# Side-chain replacements in a minibinder for a ribonucleotide reductase activator

The target was the anaerobic ribonucleoside-triphosphate reductase-activating protein from Eubacteriales.

Target sequence: MNLQVAGFLEHSTVNGEGFRSVLFVSGCYHNCPDCHNKEMQSFSYGEQTSIQTIYESILKNKPLLDGVTFSGGEPFEQSGALAHLAQLIKKEGLSIWCYSGYTYEVLSKDANKMCLLEQVDVLVDGPFIKEKANSELKYRGSTNQHIYALNHGQIIKCLDEDF

Starting binder: NRLNEIYRQRLLDLLDEKLAEGIITEEQRQFNIDRWDKLIEERGVPAQRAYDFFASHLENYPEKEQFARENR

Modelled complex:
């Protein structure tokens, strides 16, 4: 099972709480005019990588990490593969943060996307909107985006004020 | 233990250098210290392994942080 991967950061402190590896996937349909990484919008950008290879790269640093973040283009356009990878990662005691240009409302109504949403511990939802940008925000770029703690795809808490 | 203290001091020296260069803030410096103590005390990570991880994280930090912020 493969993912279209735009990039991988072994460690980051700005893509979710703690030290996290970050997987950037390629491809999205959002076509955001202010997207900083327009190349990642293409589903042919980057390379096909097996989930086993990505999982092994994460395990290398397991005792040093708090979790893994899915970002890049749109993770929910690769829901099946990412859900499987998330299950492997969570079995190791690492948490899953996921960024999406979709809102929770859209994601929760889509059966194909729900398989990934069920594995996500923290969702940062919504598109970046330049007119609502605020550099003081932690883990999100604009005020329309929200940070949700999830349990099996259901919001258990909005974390916007916790950061 | 002595090895943990040696590597902890090396981390403090590295963080002080990055702070003086303006690469990190005092808040970021303290975050790294708190994280180091958690890894050593709660997870028992070998001190050299932890140091290598922090040193790698801090290498090219302004460029890596900017890339990460732009992709969230």
């Amino acid at each position: 099972m493969n993912l279209q991967v735009a990039g991988f950061l072994e460690h980051s402190t700005v893509n979710g709480e703690g030290f996290r590896s970050v997987l950037f996937v390629s491809g999205c349909y959002h076509n955001c005019p202010d997207c900083h990484n327009k190349e990642m919008q293409s589903f042919s950008y980057g390379e096909q990588t097996s989930i086993q290879t990505i999982y092994e790269s994460i395990l290398k640093n397991k005792p040093l990490l708090d979790g893994v973040t899915f970002s890049g283009g749109e993770p929910f356009e690769q829901s099946g593969a990412l859900a499987h990878l998330a299950q492997l990662i969570k079995k190791e005691g690492l948490s899953i943060w996921c960024y999406s240009g979709y809102t929770y409302e859209v994601l929760s109504k889509d059966a194909n996307k729900m398989c990934l949403l069920e594995q996500v511990d923290v969702l940062v939802d919504g598109p970046f909107i330049k007119e609502k940008a605020n550099s003081e925000l932690k883990y999100r770029g604009s005020t329309n985006q929200h940070i949700y703690a999830l349990n099996h795809g259901q919001i258990i808490k909005c974390l916007d004020e916790d950061f | 233990n002595r090895l943990n203290e040696i590597y902890r001091q090396r981390l403090l020296d590295l963080l002080d250098e990055k702070l003086a260069e303006g690469i990190i803030t005092e808040e970021q410096r303290q975050f790294n210290i708190d994280r180091w103590d958690k890894l050593i005390e709660e997870r028992g990570v070998p001190a050299q392994r932890a140091y290598d991880f922090f040193a790698s994280h801090l290498e090219n930090y302004p460029e890596k942080e900017q890339f990460a912020r732009e992709n969230r």

Every structure and binding effect described here came from computation rather than experiment.

## Leucine 39 to phenylalanine, arginine 49 to isoleucine, glutamate 65 to histidine

The binder's Leu39 and Arg49 rested on the target's Leu64, with Arg49 also hydrogen-bonding to target Lys60 and Asn61. Binder Glu65 touched target Val14. The model left the interface about as strong as before, so the starting design remained the current lead. Phe39 additionally reached target Phe19 and His65 kept its contact, but Ile49 only grazed Leu64. Gains and losses may have cancelled.

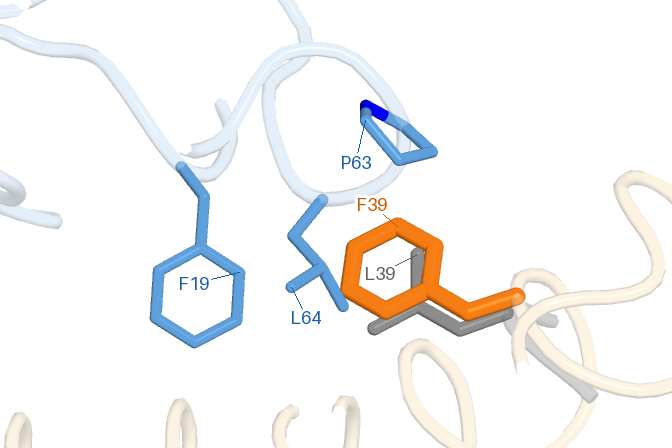
Leucine 39 to phenylalanine near target Phe19 and Leu64, with the old side chain gray, the new one orange and target residues blue. These views use one predicted model apiece and draw its polar contacts as dashes; the discussion ignores those that don't recur across predictions.

## Glutamate 27 to aspartate, arginine 43 to asparagine, glutamate 70 to glycine

Glu27 formed a salt bridge with target Lys138, and Glu70 contacted target His36 and Asn37. Arg43 paired with target Asp66 and hydrogen-bonded to the backbone of Pro63 and Leu65. These replacements would probably compromise binding. No reliable complex emerged, although shorter side chains might simply have failed to reach their partners.

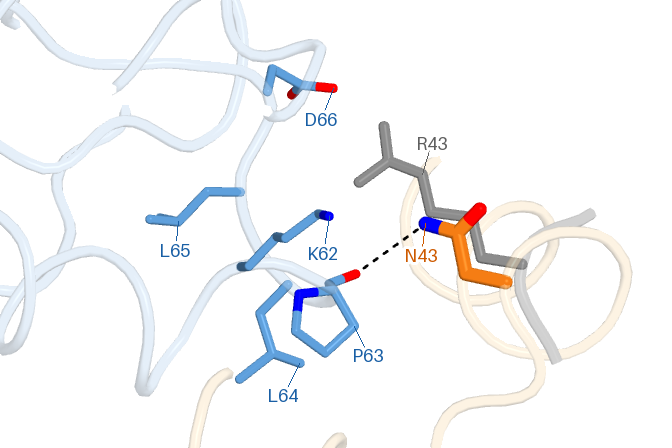
Arginine 43 to asparagine beside target Pro63, Leu65 and Asp66.

## Arginine 43 to phenylalanine, histidine 57 to methionine

Arg43 held its polar network, while His57 lay against target His11 and Phe19, hydrogen-bonding to the former. Following these replacements, the predicted complex was less stable. Its arrangement was uncertain, but phenylalanine could not have supplied arginine's charge or hydrogen bonds.

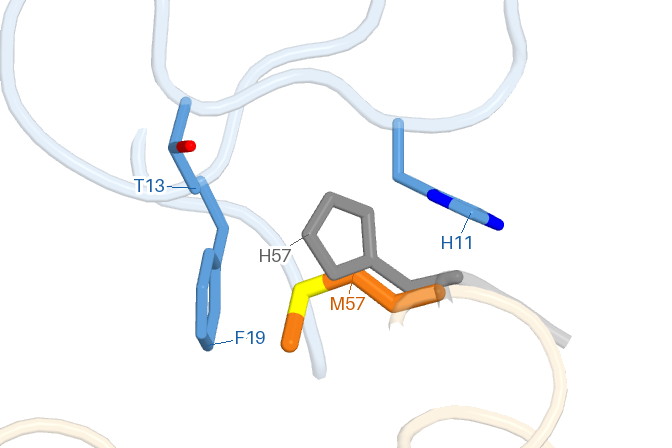
Histidine 57 to methionine near target His11, Thr13 and Phe19.

## Phenylalanine 53 to leucine, asparagine 71 to glutamine, arginine 72 to glutamate

Phe53 sat among target His11, Phe19, Asn61 and Leu64. Binder Asn71 contacted target Phe24, Asn37, Met40 and Ser71, and Arg72 met target Val14, Tyr99 and Tyr139. The variant underperformed the current lead in prediction. Without a dependable placement, the cause could not be traced.

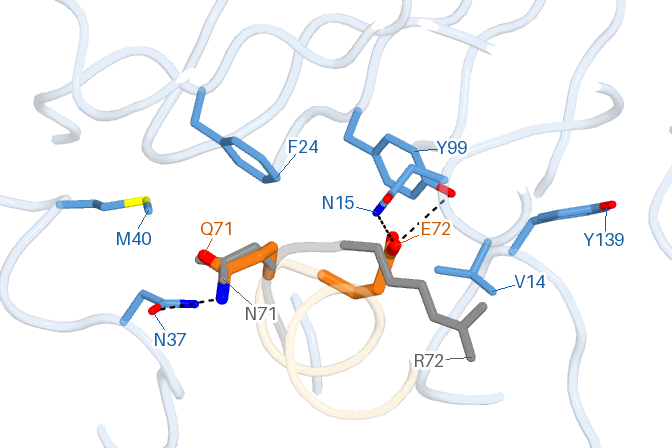
Asparagine 71 to glutamine and arginine 72 to glutamate among target Phe24, Asn37, Tyr99 and Tyr139.

## Phenylalanine 53 to isoleucine, histidine 57 to asparagine

Both original rings, a turn apart on the binder's third helix, covered target His11 and Phe19. For predicted binding, replacing them was harmful. The model could not place this variant with confidence, perhaps because the smaller side chains covered too little of that patch.

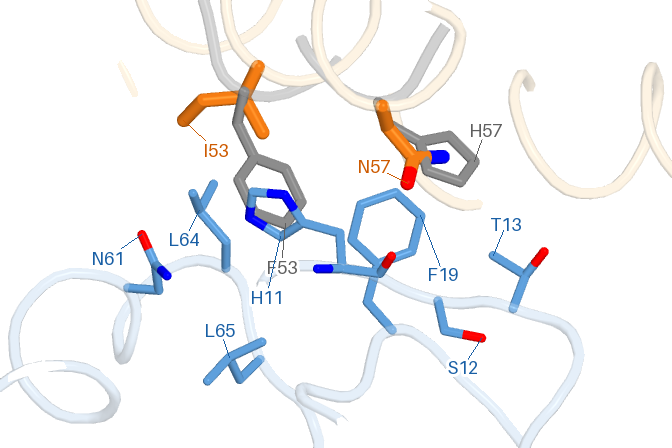
Phenylalanine 53 to isoleucine and histidine 57 to asparagine near target His11 and Phe19.

## Arginine 35 to histidine, serine 56 to aspartate, glutamate 70 to aspartate

Arg35 touched target Phe19, the Leu64 backbone and, through a salt bridge, Asp66. Ser56 hydrogen-bonded to target His11, and Glu70 met target His36 and Asn37. The model indicated a much stronger interface, and this variant became the current lead.

His35 kept the Phe19 and Leu64 contacts, while binder Lys38 took over the salt bridge. Asp56 retained its hydrogen bond but approached the like-charged target Glu10, and Asp70 only brushed His36. These contacts did not readily explain so large a gain.

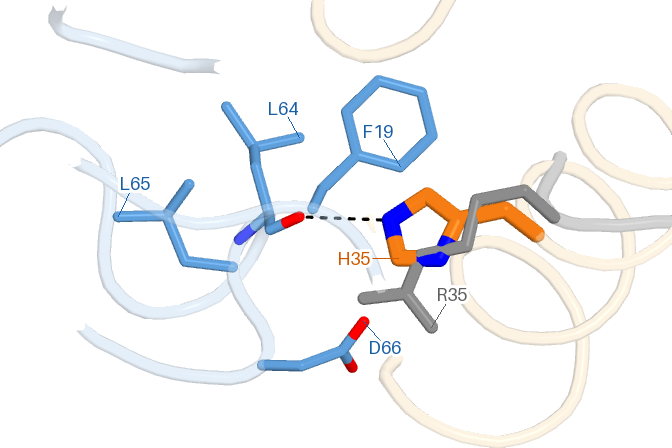
Arginine 35 to histidine beside target Phe19, Leu64 and Asp66.

## Glutamine 28 to leucine, leucine 39 to valine, histidine 57 to phenylalanine

Gln28 had no consistent partner, Leu39 touched target Leu64, and His57 met target His11 and Phe19. With these replacements binding would probably improve, and all were carried forward. Leu28 grazed target Thr13, Val39 kept Leu64, and Phe57 extended the old ring's packing to Thr13. Broader nonpolar coverage plausibly helped, though no replacement was tested alone.

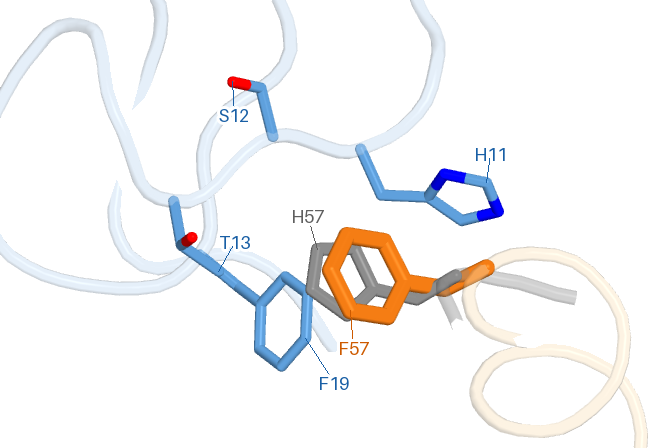
Histidine 57 to phenylalanine against target His11, Thr13 and Phe19.

## Glutamate 27 to lysine, phenylalanine 53 to tryptophan, glutamate 65 to arginine

Glu27 paired with target Lys138, and Phe53 occupied the His11–Phe19 patch. Binder Glu65 by now hydrogen-bonded to target Ser12 and Thr13. After these replacements, the modelled complex was far less stable. Neither Lys27 nor Arg65 found a steady partner, and Trp53 lost target Asn61. The charge reversals probably cost useful polar interactions.

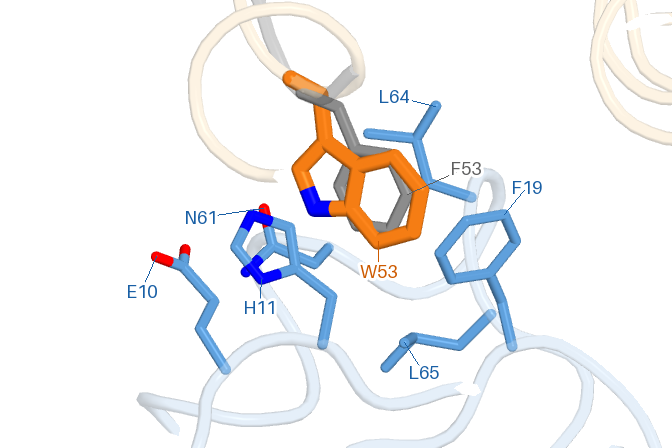
Phenylalanine 53 to tryptophan among target His11, Phe19, Asn61 and Leu64.

## Phenylalanine 53 to tyrosine, aspartate 56 to methionine, aspartate 70 to glutamate

Phe53's contacts included target Leu65, while Asp56 hydrogen-bonded to target His11 and Asp70 engaged target His36. This set fell short of the current lead in prediction. Tyr53 lost Leu65, Met56 touched His11 without hydrogen-bonding, and Glu70 scarcely reached His36. Removing the charge near target Glu10 apparently did not compensate.

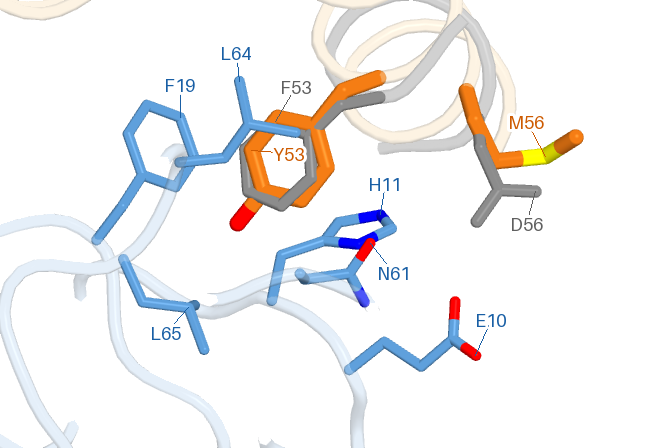
Phenylalanine 53 to tyrosine and aspartate 56 to methionine near target Glu10, His11 and Leu65.

## Phenylalanine 57 to methionine, aspartate 70 to asparagine

Phe57 covered target His11, Thr13 and Phe19, and Asp70 had a backbone hydrogen bond with target His36. For computed binding, the pair was very harmful. Met57 lost Thr13, both positions lost backbone hydrogen bonds, and binder Glu65 released target Ser12. The grip on that target loop seemed to have loosened.

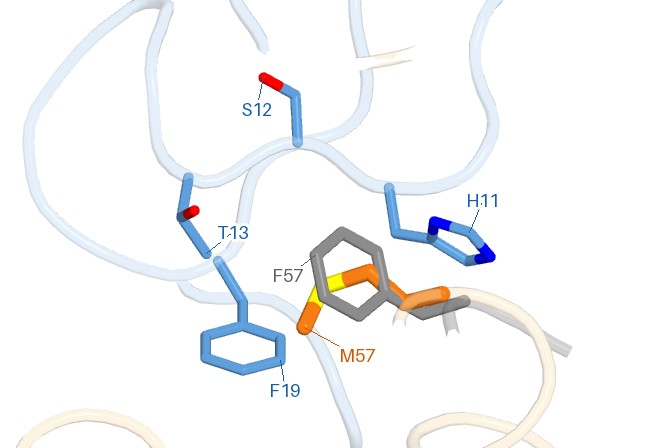
Phenylalanine 57 to methionine near target His11, Thr13 and Phe19.

## Arginine 49 to tryptophan, arginine 69 to isoleucine

Arg49 contacted target Lys60, Asn61 and Leu64, and Arg69 leaned on target Val14. The model showed a stronger interface, making this the current lead. Trp49 traded hydrogen bonds for packing against target Pro63 and Leu64, Ile69 kept Val14, and binder Asn71 gained a backbone hydrogen bond to target Gly72. Both sites plausibly suited nonpolar side chains, with tryptophan spanning more than the earlier Ile49 had.

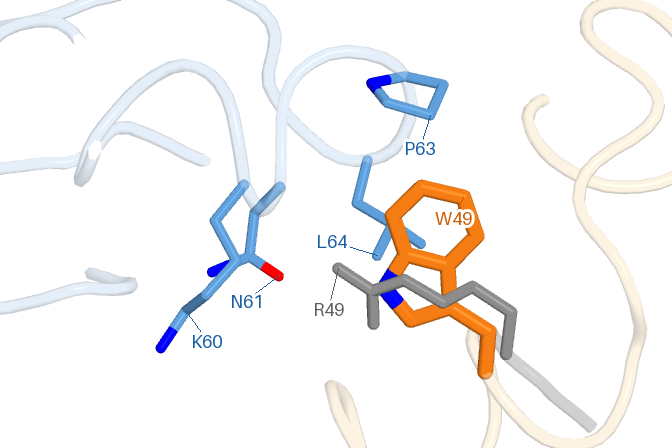
Arginine 49 to tryptophan beside target Lys60, Asn61, Pro63 and Leu64.

## Arginine 43 to methionine, phenylalanine 57 to arginine, glutamate 65 to tryptophan

Arg43 anchored target Asp66, Phe57 covered target His11 and Phe19, and Glu65 bonded to target Ser12 and Thr13. Replacing them would probably compromise binding severely. No trustworthy arrangement was found, as with every variant lacking Arg43, although that residue was never changed alone.

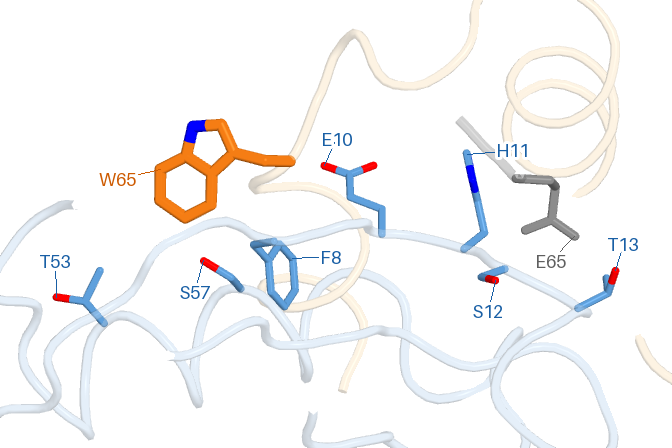
Glutamate 65 to tryptophan near target His11, Ser12 and Thr13, with the variant laid onto the earlier design's pose.

## Phenylalanine 31 to threonine, aspartate 56 to tyrosine, alanine 68 to serine

Phe31 lay across target Thr13, Gly18 and Phe19. Asp56 bonded to target His11, and Ala68 made a backbone hydrogen bond with target Asn15. The resulting complex was predicted to be much less stable. The binder shifted, Thr31 and Ser68 hardly touched the target, and Tyr56 lost the hydrogen bond. Removing the ring at 31 may have helped unseat it.

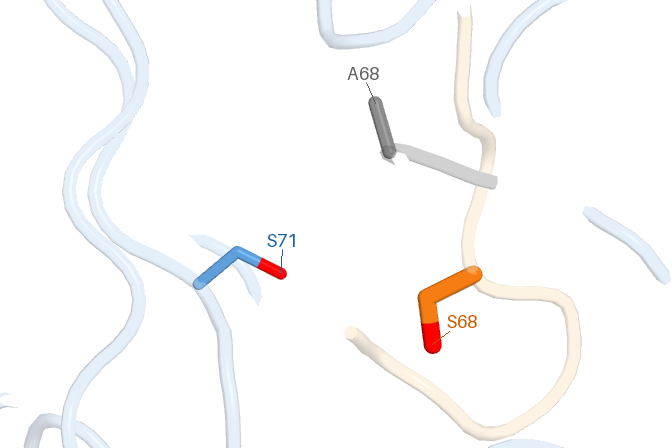
Alanine 68 to serine near target Ser71, with the old binder laid onto the new pose.

## Phenylalanine 31 to glutamate, phenylalanine 54 to tyrosine, arginine 72 to glutamate

Phe31 and Phe54 both pressed on target Phe19, while Arg72 met target Val14, Asn15, Tyr99 and Tyr139. The variant ranked far below the current lead in prediction. Tyr54 kept its contact, but Glu31 retained only target Thr13, and Glu72 lost Val14 and Tyr139 while hydrogen-bonding to Asn15. Carboxylates were probably poor partners for these aromatic surfaces.

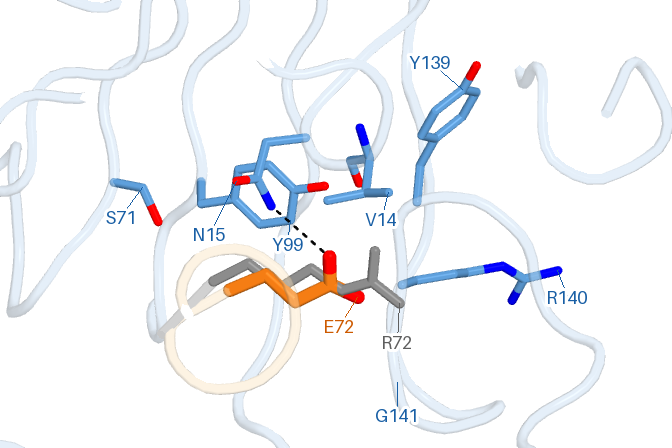
Arginine 72 to glutamate among target Val14, Asn15, Tyr99 and Tyr139.

## Glutamate 27 to proline, lysine 64 to histidine, alanine 68 to leucine

Glu27 paired with target Lys138, binder Lys64 touched target Leu9, and Ala68 bonded to target Asn15. For predicted binding, this set was strongly detrimental. Pro27 lost the salt bridge and His64 only skimmed Leu9. Leu68 reached widely, including target Val22 and Phe24, but lost its backbone hydrogen bond. Its bulk may have displaced neighbours, and proline may have strained the second helix.

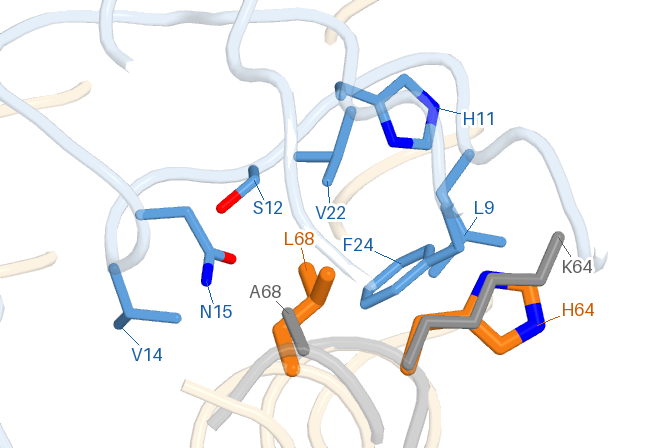
Alanine 68 to leucine and lysine 64 to histidine near target Leu9, Asn15, Val22 and Phe24.

## Phenylalanine 53 to tyrosine, phenylalanine 57 to leucine

The two rings shared target His11 and Phe19, with Phe53 extending to target Leu65 and Phe57 to target Thr13. The model indicated a much weaker interface. Both outer contacts disappeared, as did the backbone hydrogen bond from position 57 to His11, suggesting that even conservative replacements fitted less well here.

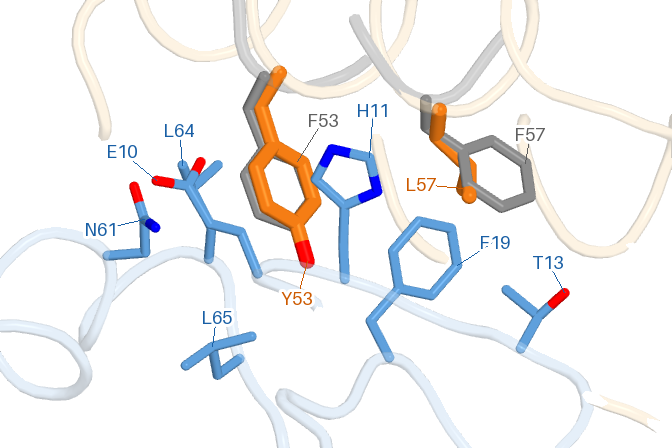
Phenylalanine 53 to tyrosine and phenylalanine 57 to leucine around target His11, Thr13, Phe19 and Leu65.

## The final design and the target's preferences

The best design carried Leu28, His35, Val39, Trp49, Asp56, Phe57, Ile69 and Asp70. Its interface was confidently modelled, and its predicted binding far exceeded that of the starting design.

Final binder: NRLNEIYRQRLLDLLDEKLAEGIITEELRQFNIDHWDKVIEERGVPAQWAYDFFADFLENYPEKEQFAIDNR

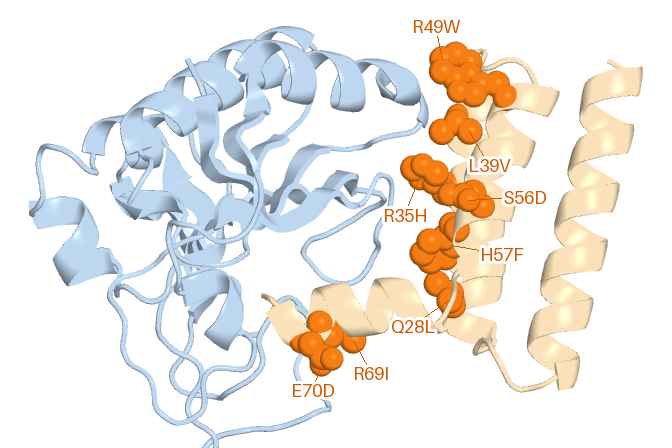
The final complex, with the target pale blue, the binder pale orange and side chains differing from the start as orange spheres.

Replacements always came in groups, so individual preferences remain inferences. The predictions favored phenylalanines at binder positions 31, 53, 54 and 57 around the target's Phe19, with His35 alongside. They also favored nonpolar cover, from Trp49 over target Pro63 and Leu64, Val39 on Leu64, and Ile69 on target Val14.

Around this core, the favored polar pairings were binder Arg43 and Lys38 with target Asp66, Glu27 with target Lys138, Asp56 with target His11, and Glu65 with target Ser12 and Thr13. At the binder's C-terminus, the best models kept a small Ala68, Asp70 beside target His36, Asn71 near target Asn37, and Arg72 against target Tyr99 and Tyr139.

The predictions argued against removing Arg43, reversing the charge at 27, 65 or 72, enlarging Ala68, or exchanging the central phenylalanines, even for similar side chains.